# A nanobody against a YlmC/YmxH family sporulation protein

How does a binder cover greasy side chains when charged ones lie among them? The target, a YlmC/YmxH family sporulation protein from an Oscillospiraceae bacterium, poses this problem with a site of strands and loops mixing isoleucine and leucine with arginine, lysine and carboxylates. Burial rewards nonpolar groups but penalizes charges left without partners.

Target sequence: MDTFLKMQKKEVINADDGTRLGYVSDIEIDTQSGSIKAIRIPSSTRAFNLFGKNEDHIIAWERIKKIGDDIILIN

Starting nanobody, numbered sequentially along the chain: QVQLQESGGGLVQAGGSLRLSCAASGSISNIKSTGWYRQAPGKQRELLASIIRSGRTQYADSVKDRFTISRDNAKNTVYLQINSLKPEDTAVYYCNSFYQDDLGDADLYWGQGTQVTVSS

Predicted starting complex, target first:
Amino acid sequence: MDTFLKMQKKEVINADDGTRLGYVSDIEIDTQSGSIKAIRIPSSTRAFNLFGKNEDHIIAWERIKKIGDDIILIN
Amino acid sequence: QVQLQESGGGLVQAGGSLRLSCAASGSISNIKSTGWYRQAPGKQRELLASIIRSGRTQYADSVKDRFTISRDNAKNTVYLQINSLKPEDTAVYYCNSFYQDDLGDADLYWGQGTQVTVSS
Repeated sequence: MDTFLKMQKKEVINADDGTRLGYVSDIEIDTQSGSIKAIRIPSSTRAFNLFGKNEDHIIAWERIKKIGDDIILIN
Repeated sequence: QVQLQESGGGLVQAGGSLRLSCAASGSISNIKSTGWYRQAPGKQRELLASIIRSGRTQYADSVKDRFTISRDNAKNTVYLQINSLKPEDTAVYYCNSFYQDDLGDADLYWGQGTQVTVSS
């Protein structure tokens, strides 16, 4: 069982090549269903630069392959 | 299944350089990437640089131009060259390796850390 605080300590990693994407700062919730729709990685918690550094990366929940103790794997 | 051992830290004067080493053993063929981090007292751990299996590297803006990550496959060792050191670089430096095998096991394996202290 995870909490939002525990999720924020996990590193998001692309499972295809091992690229480190950063840490979760927020989640998007559908308040009608109570379902989590996405996780957010802001530019301030990312270790590397891509274009658009002033925008959050939003990762749809369906892209998450595994949530471990220290890691969130996405495709 | 993977053990990591950092080395190369120590006390150095401002402006100096160190080369940190992250030596890997165990099931090293399943390591897909390695990252270097640091954590100063009272601060959150931050990712500094990473290298994936193909050799592509990435760097945090805070250390670009001063730090270089590299890999020696013969020694199963990832290095972090840290140059032009400042007192604010004082921290414990950690490496980790992202492990993933064909059975679906995936996790991060951490070293124990190496202290870097920069005096003015």

All structures and binding changes here are computed predictions, unconfirmed by measurement. Each mutant is compared with the template, the best design so far, and replaces it only if predicted to bind better. Changes are always in the binder; target residues are labelled as such.

## Around the target's Arg20

We begin with Ser33Leu/Arg56Phe/Asn96Asp/Leu108Phe. Ser33 hydrogen-bonds to target Gly18 and Arg20, Asn96 to target Arg20, and Arg56 to target Thr19 while pairing with Asp17. Leu108 rests on target Ile13, Asp70 and Ile71. Predicted binding is greatly diminished. No reliable pose emerges; losing polar side chains is a plausible but unisolated cause.

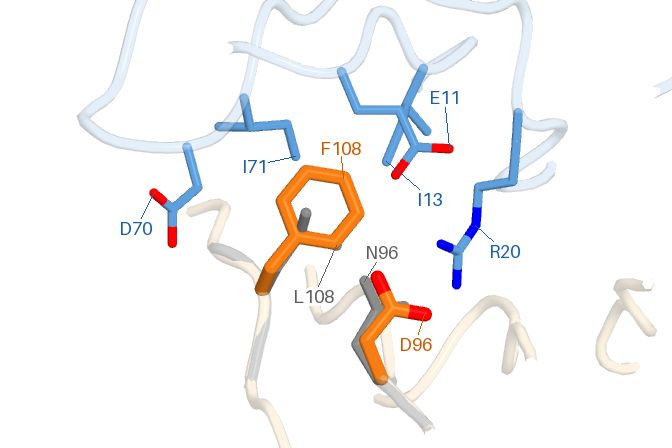
Leu108Phe and Asn96Asp overlaid on the template's pose near target Ile13, Arg20 and Ile71, with old side chains gray, new ones orange and target residues blue. Each close-up shows one of several predicted models, with close polar atoms joined by dashes; some don't hold up in repeat predictions, and the text doesn't count them.

Ser33Asn/Asp107Asn/Leu108Phe revisits two of those positions and adds Asp107, which grazes target Ile71. The modelled hold is much looser. The complex has no dependable geometry, so contacts cannot explain why.

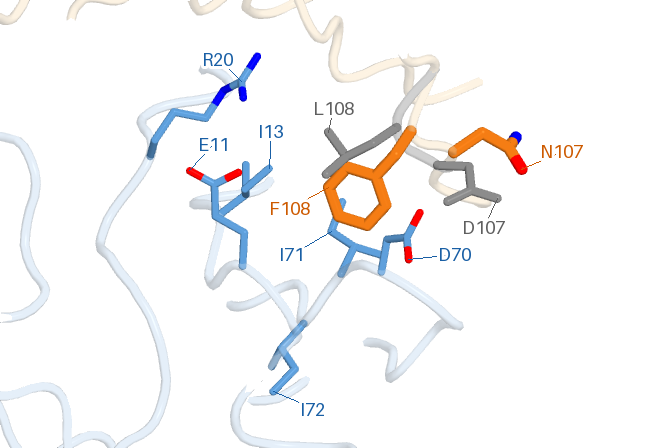
Leu108Phe and Asp107Asn overlaid on the template's pose near target Ile13, Asp70 and Ile71.

Ser33Asn/Asn96Asp changes two hydrogen-bond partners of target Arg20. Predicted binding deteriorates. Asn33 keeps bonds to target Gly18 and Arg20 but loses the one from its own backbone. Asp96 forms a salt bridge with target Arg20, yet sits near target Glu11, whose repulsion may offset the gain.

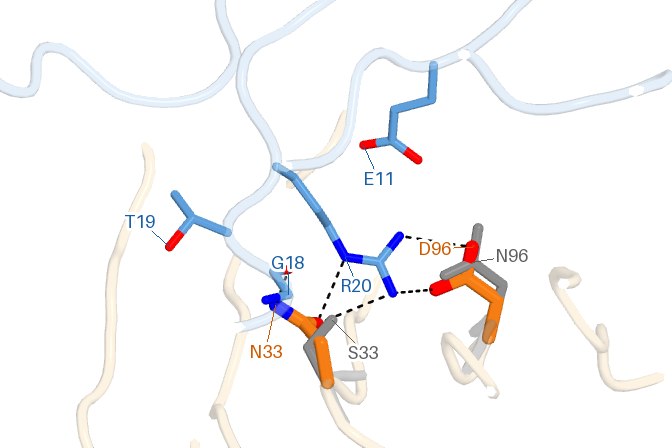
Ser33Asn and Asn96Asp beside target Glu11, Gly18 and Arg20.

## CDR2 and its neighbors

Arg56Lys/Tyr59Lys replaces the partner of target Asp17 and Thr19, and a tyrosine brushing target Ala47 and Phe48. Computed affinity is maintained, and the template stays. Neither lysine makes lasting contact, while binder Asp61 gains a salt bridge to target Arg46. Arg56's contacts thus seem dispensable, or at least replaceable.

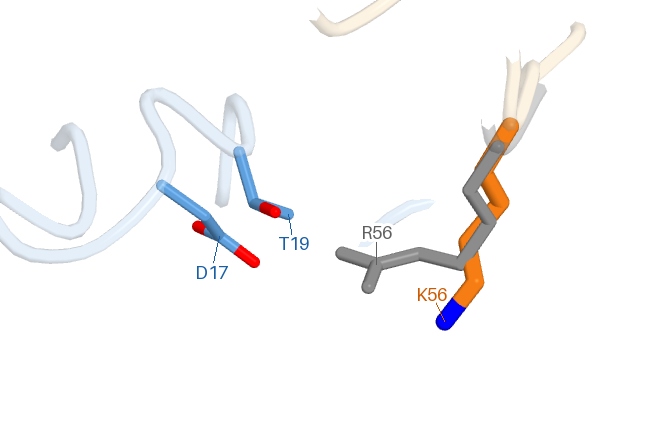
Arg56Lys near target Asp17 and Thr19.

Arg56Leu/Phe98Thr removes the same arginine and a ring lying against target Ile13, Gly18, Ile71 and Leu73. The predicted outcome is a loss. The pose shifts, Leu56 makes no stable contact, and Thr98 retains only target Ile13 and Leu73. Its hydroxyl may suit this greasy patch poorly.

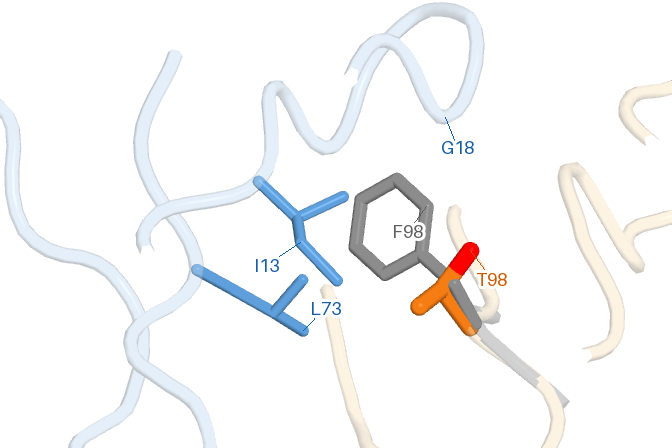
Phe98Thr near target Ile13, Gly18 and Leu73, with the old binder overlaid on the new pose.

Ser50Arg/Leu108Pro changes a serine skimming target Arg20 and the leucine on target Ile13, Asp70 and Ile71. Modelled binding is sharply diminished, with no credible pose. Arginine might repel target Arg20, and proline might distort CDR3.

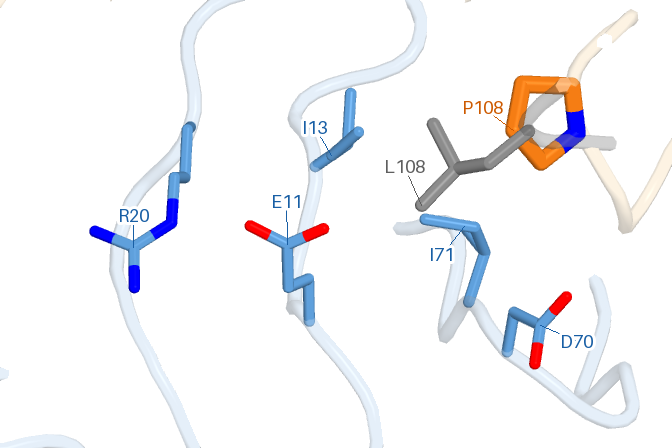
Leu108Pro near target Ile13, Asp70 and Ile71.

In Ser33Tyr/Gly104Gln/Ala106Thr, the old Ser33 bonds to target Gly18 and Arg20, Gly104 grazes target Lys66, and Ala106 bonds to that lysine through its backbone. The predicted hold is far looser. No pose is trustworthy; all three side chains grow, so crowding is possible.

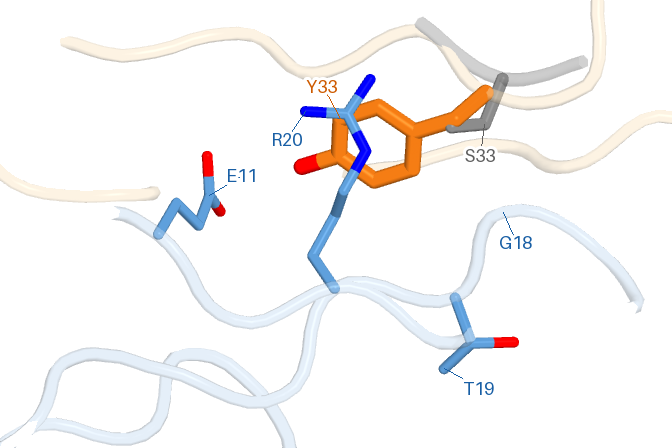
Ser33Tyr overlaid on the template's pose near target Gly18, Thr19 and Arg20.

Ile52His/Gln100Ile replaces an isoleucine against target Asp17 and a glutamine just reaching target Ala15 and Leu73. Predicted binding improves, and this mutant becomes the template. His52 hydrogen-bonds to the backbone of target Asp17 and leans on Thr19, while binder Leu47 and Ser50 gain contact with target Phe48. Ile100 remains marginal, suggesting, without isolating it, that histidine better matches this polar turn.

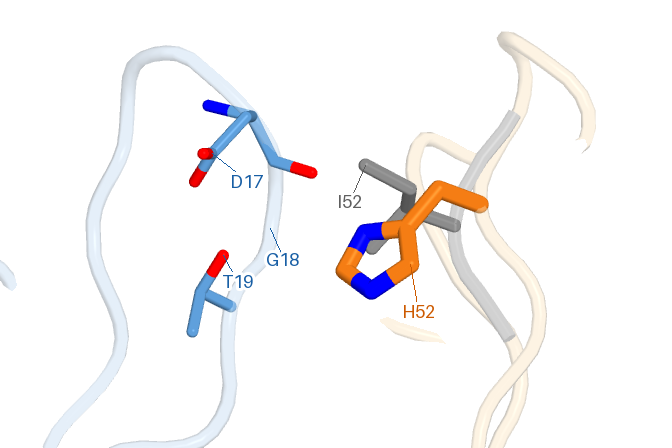
Ile52His beside target Asp17, Gly18 and Thr19.

Ser33Ala/Ser50Trp/Gln58Met alters the serine bonded to target Gly18 and Arg20, and two residues touching target Phe48. Computed affinity decreases steeply. Ala33 loses its hydrogen bonds, Met58 has no stable partner, and Trp50 covers target Gly18, Thr19 and Arg20. Added bulk apparently cannot replace the lost contacts.

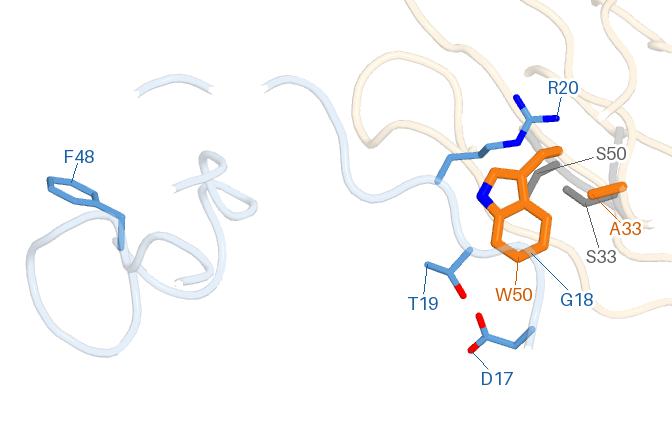
Ser50Trp and Ser33Ala near target Gly18, Arg20 and Phe48.

## CDR3 and the hydrophobic patch

Next is Phe98Val/Ile100Gln/Asp102Glu/Leu108Tyr. Phe98 now contacts target Ile13, Ala15, Gly18 and Leu73; Ile100 grazes target Ala15 and Leu73; Leu108 touches target Ile13; and Asp102 has no regular partner. The predicted outcome is an improvement, giving a new template.

In a shifted pose, Val98 keeps target Ile13, Ala15 and Leu73, and the restored Gln100 bonds to target Asp16 and Asn75. Tyr108 covers target Gly68, Ile71 and Leu73 and hydrogen-bonds to Asp70 and the Asp69 backbone. Glu102 stays free, while binder Arg45 pairs with target Asp70. Tyrosine plausibly suits a greasy patch with a polar rim, though credit is shared.

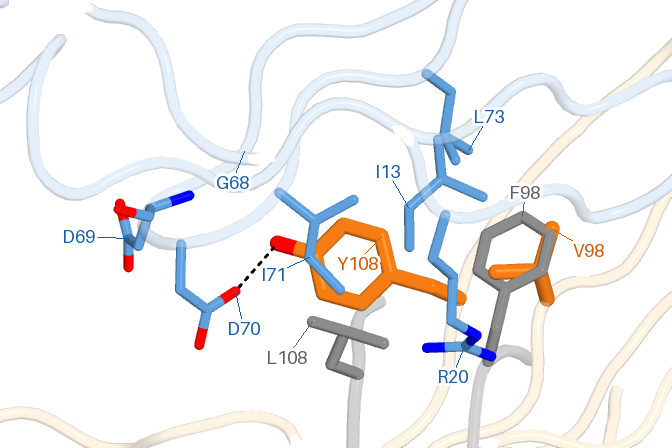
Phe98Val and Leu108Tyr near target Ile13, Asp69, Asp70, Ile71 and Leu73.

Gln58Glu/Tyr99Arg/Leu103Asn changes a glutamine now bonded to the backbone of target Arg20, plus two residues without persistent contacts. Modelled binding is enhanced, and the mutant becomes the template. Glu58 lies against target Phe48, binder Leu47 regains target Ala47 and Phe48, and binder Lys32 meets target Asp16. Arg99 and Asn103 stay uninvolved, so contacts explain the gain only partly.

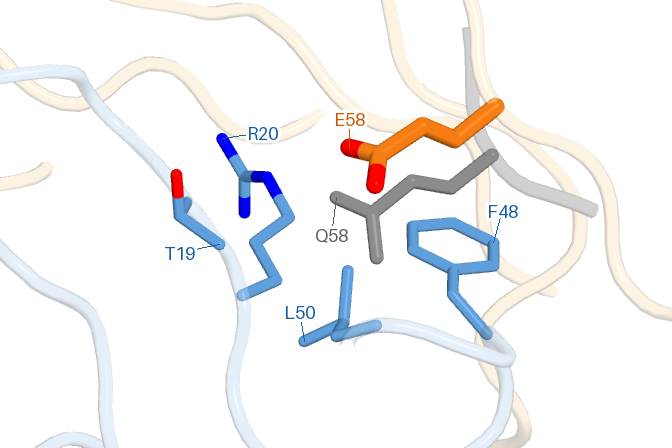
Gln58Glu near target Arg20, Phe48 and Leu50.

Consider Gly35Ser/Ser50Glu/Val98Ala/Gln100Asn. Gly35 skims target Arg20, Ser50 touches target Phe48, Val98 sits on the hydrophobic patch, and Gln100 contacts target Ala15 and bonds to Asp16. The computed hold is much looser, with no convincing pose. The shorter Ala98 and Asn100 may fall short of their partners.

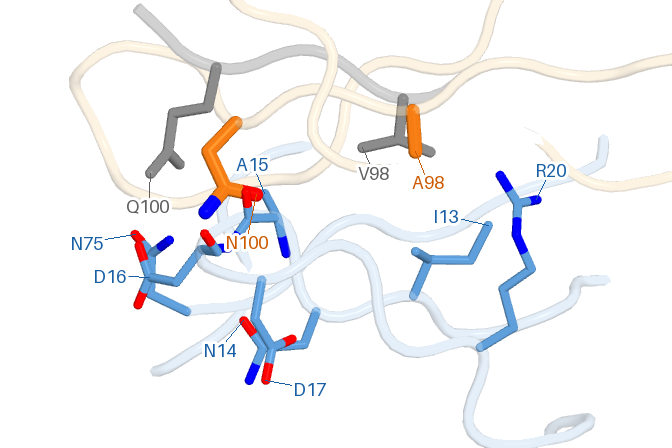
Gln100Asn and Val98Ala overlaid on the template's pose near target Ile13, Ala15 and Asp16.

In Lys32Arg/Glu58Ala/Asp107Tyr/Tyr108Ser, the old Lys32 touches target Asp16, Glu58 touches target Phe48, Asp107 pairs with target Lys66, and Tyr108 spans patch and rim. Predicted binding deteriorates severely. No pose is dependable, perhaps because a salt bridge and a broad ring contact go together.

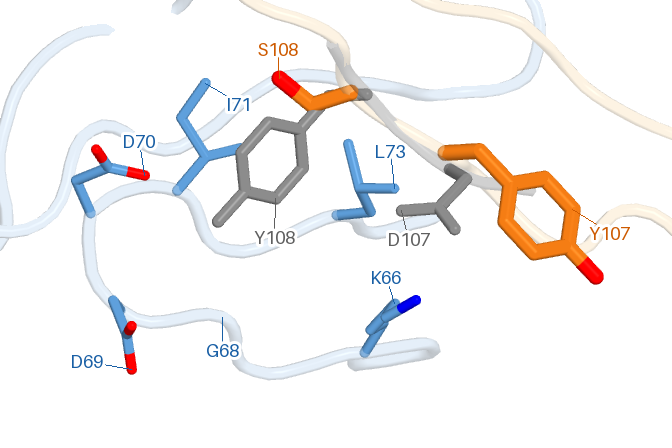
Tyr108Ser and Asp107Tyr overlaid on the template's pose near target Lys66, Asp70 and Ile71.

## CDR1 and CDR3 across the strands

Ser33Gln/Gly35Glu/His52Asn/Gln100Ile changes two neighbors of target Arg20 and the hydrogen-bond partners of target Asp17 and Asp16. Modelled affinity decreases greatly. The pose shifts: Glu35 forms salt bridges with target Arg20 and Arg46, and Asn52 bonds to target Asp17 and Thr19. However, Gln33 and Ile100 make no hydrogen bonds, and binder Tyr37 leaves target Glu11. The new pairings seem to cost the established network.

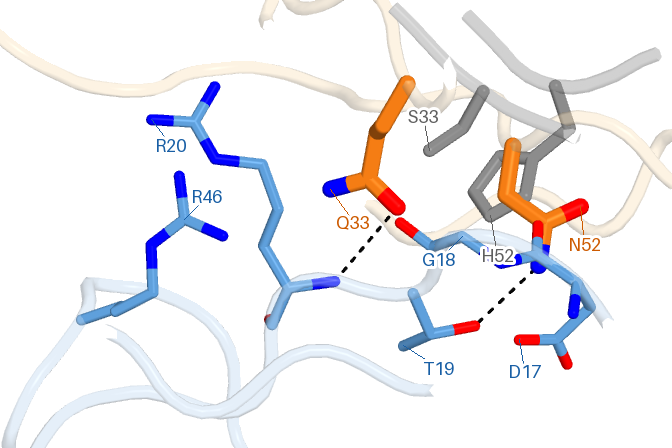
Ser33Gln and His52Asn near target Asp17, Thr19 and Arg20.

Ser33Gly/Thr34Val/Tyr108Ile replaces the serine bonded to target Gly18 and Arg20, a threonine grazing that arginine, and the tyrosine spanning patch and rim. The predicted outcome is a large loss. Gly33 and Val34 only brush target Arg20, and Ile108 keeps just target Ile71. Losing hydrogen bonds in two regions probably contributes.

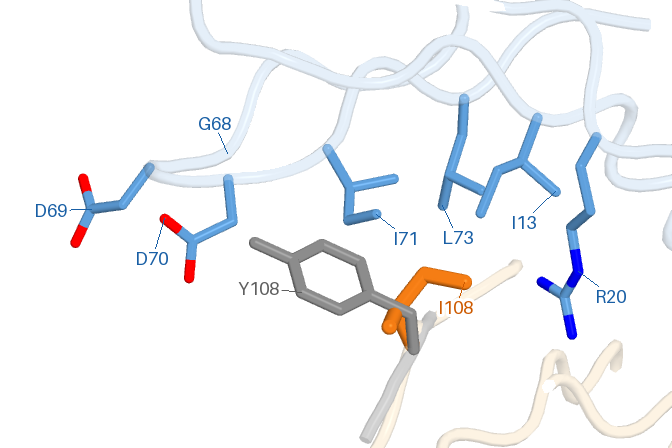
Tyr108Ile near target Asp69, Asp70, Ile71 and Leu73.

Lys32Phe/Gly35Tyr/Ala106Phe/Tyr108Lys changes that tyrosine again, along with Lys32 on target Asp16, Gly35 near target Arg20, and Ala106, which grazes target Ala15, Lys65, Lys66 and Leu73. Computed binding is greatly diminished. In a shifted pose, both phenylalanines reach target Leu73, while Tyr35 bonds to target Gly18, apparently displacing Ser33. Lys108 pairs with target Glu11 but approaches the like charge of Arg20.

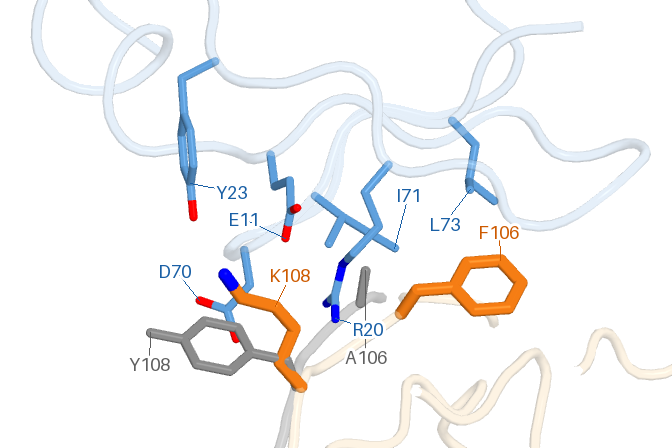
Tyr108Lys and Ala106Phe near target Glu11, Arg20 and Leu73, with the old binder overlaid on the new pose.

In Tyr59Trp/Asn96Ser/Ser97Tyr, the old Tyr59 brushes target Ala47 and Phe48, Asn96 bonds to target Arg20 through side chain and backbone, and Ser97 grazes that arginine. The predicted hold is far looser. With no reliable pose, disruption around target Arg20 is only a guess.

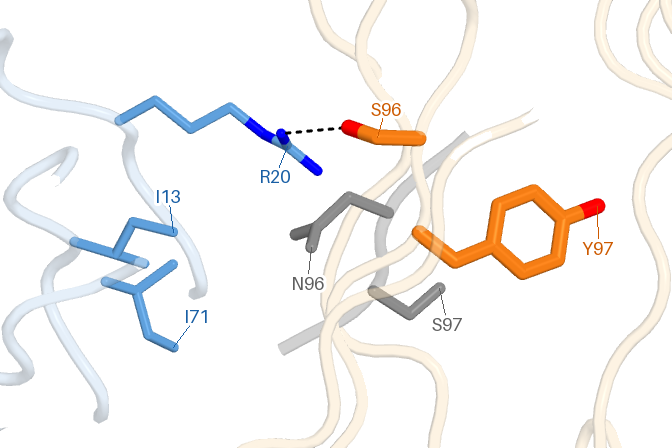
Asn96Ser and Ser97Tyr near target Ile13, Arg20 and Ile71.

## What this target wants

The best design carries Ile52His/Gln58Glu/Phe98Val/Tyr99Arg/Asp102Glu/Leu103Asn/Leu108Tyr. It is predicted to bind far better than the start, with a confidently modelled interface.

Its sequence: QVQLQESGGGLVQAGGSLRLSCAASGSISNIKSTGWYRQAPGKQRELLASIHRSGRTEYADSVKDRFTISRDNAKNTVYLQINSLKPEDTAVYYCNSVRQDENGDADYYWGQGTQVTVSS

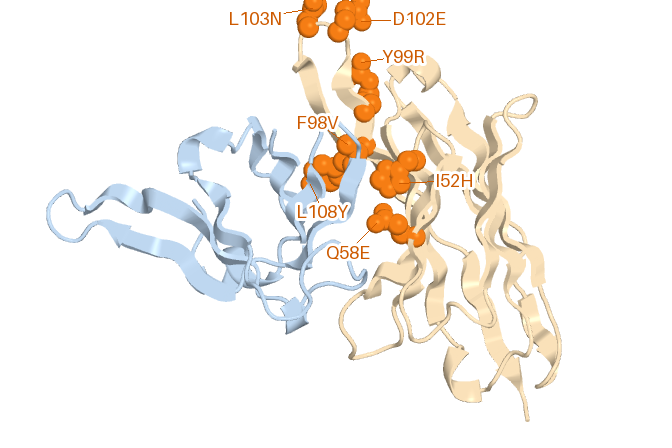
The whole complex, with the target pale blue, the binder pale orange and side chains differing from the start as orange spheres.

The predictions favor neutral hydrogen-bond partners for target Arg20: binder Ser33, Tyr37 and Asn96. Every mutant altering Ser33 or Asn96 fares worse, though always with other changes present. On the patch of target Ile13, Ile71 and Leu73, they favor a nonpolar residue such as Val98, with Tyr108 combining ring contact and hydrogen bonds to the acidic rim.

Around the edges, they favor polar His52 and Gln100 against target Asp17 and Asp16, binder Leu47 against target Phe48, and salt bridges from binder Arg45 and Asp107 to target Asp70 and Lys66. They disfavor bulk at binder positions 33, 35 and 50, loss of Tyr108, and new charges beside target Glu11 and Arg20, where attracting one can mean repelling the other.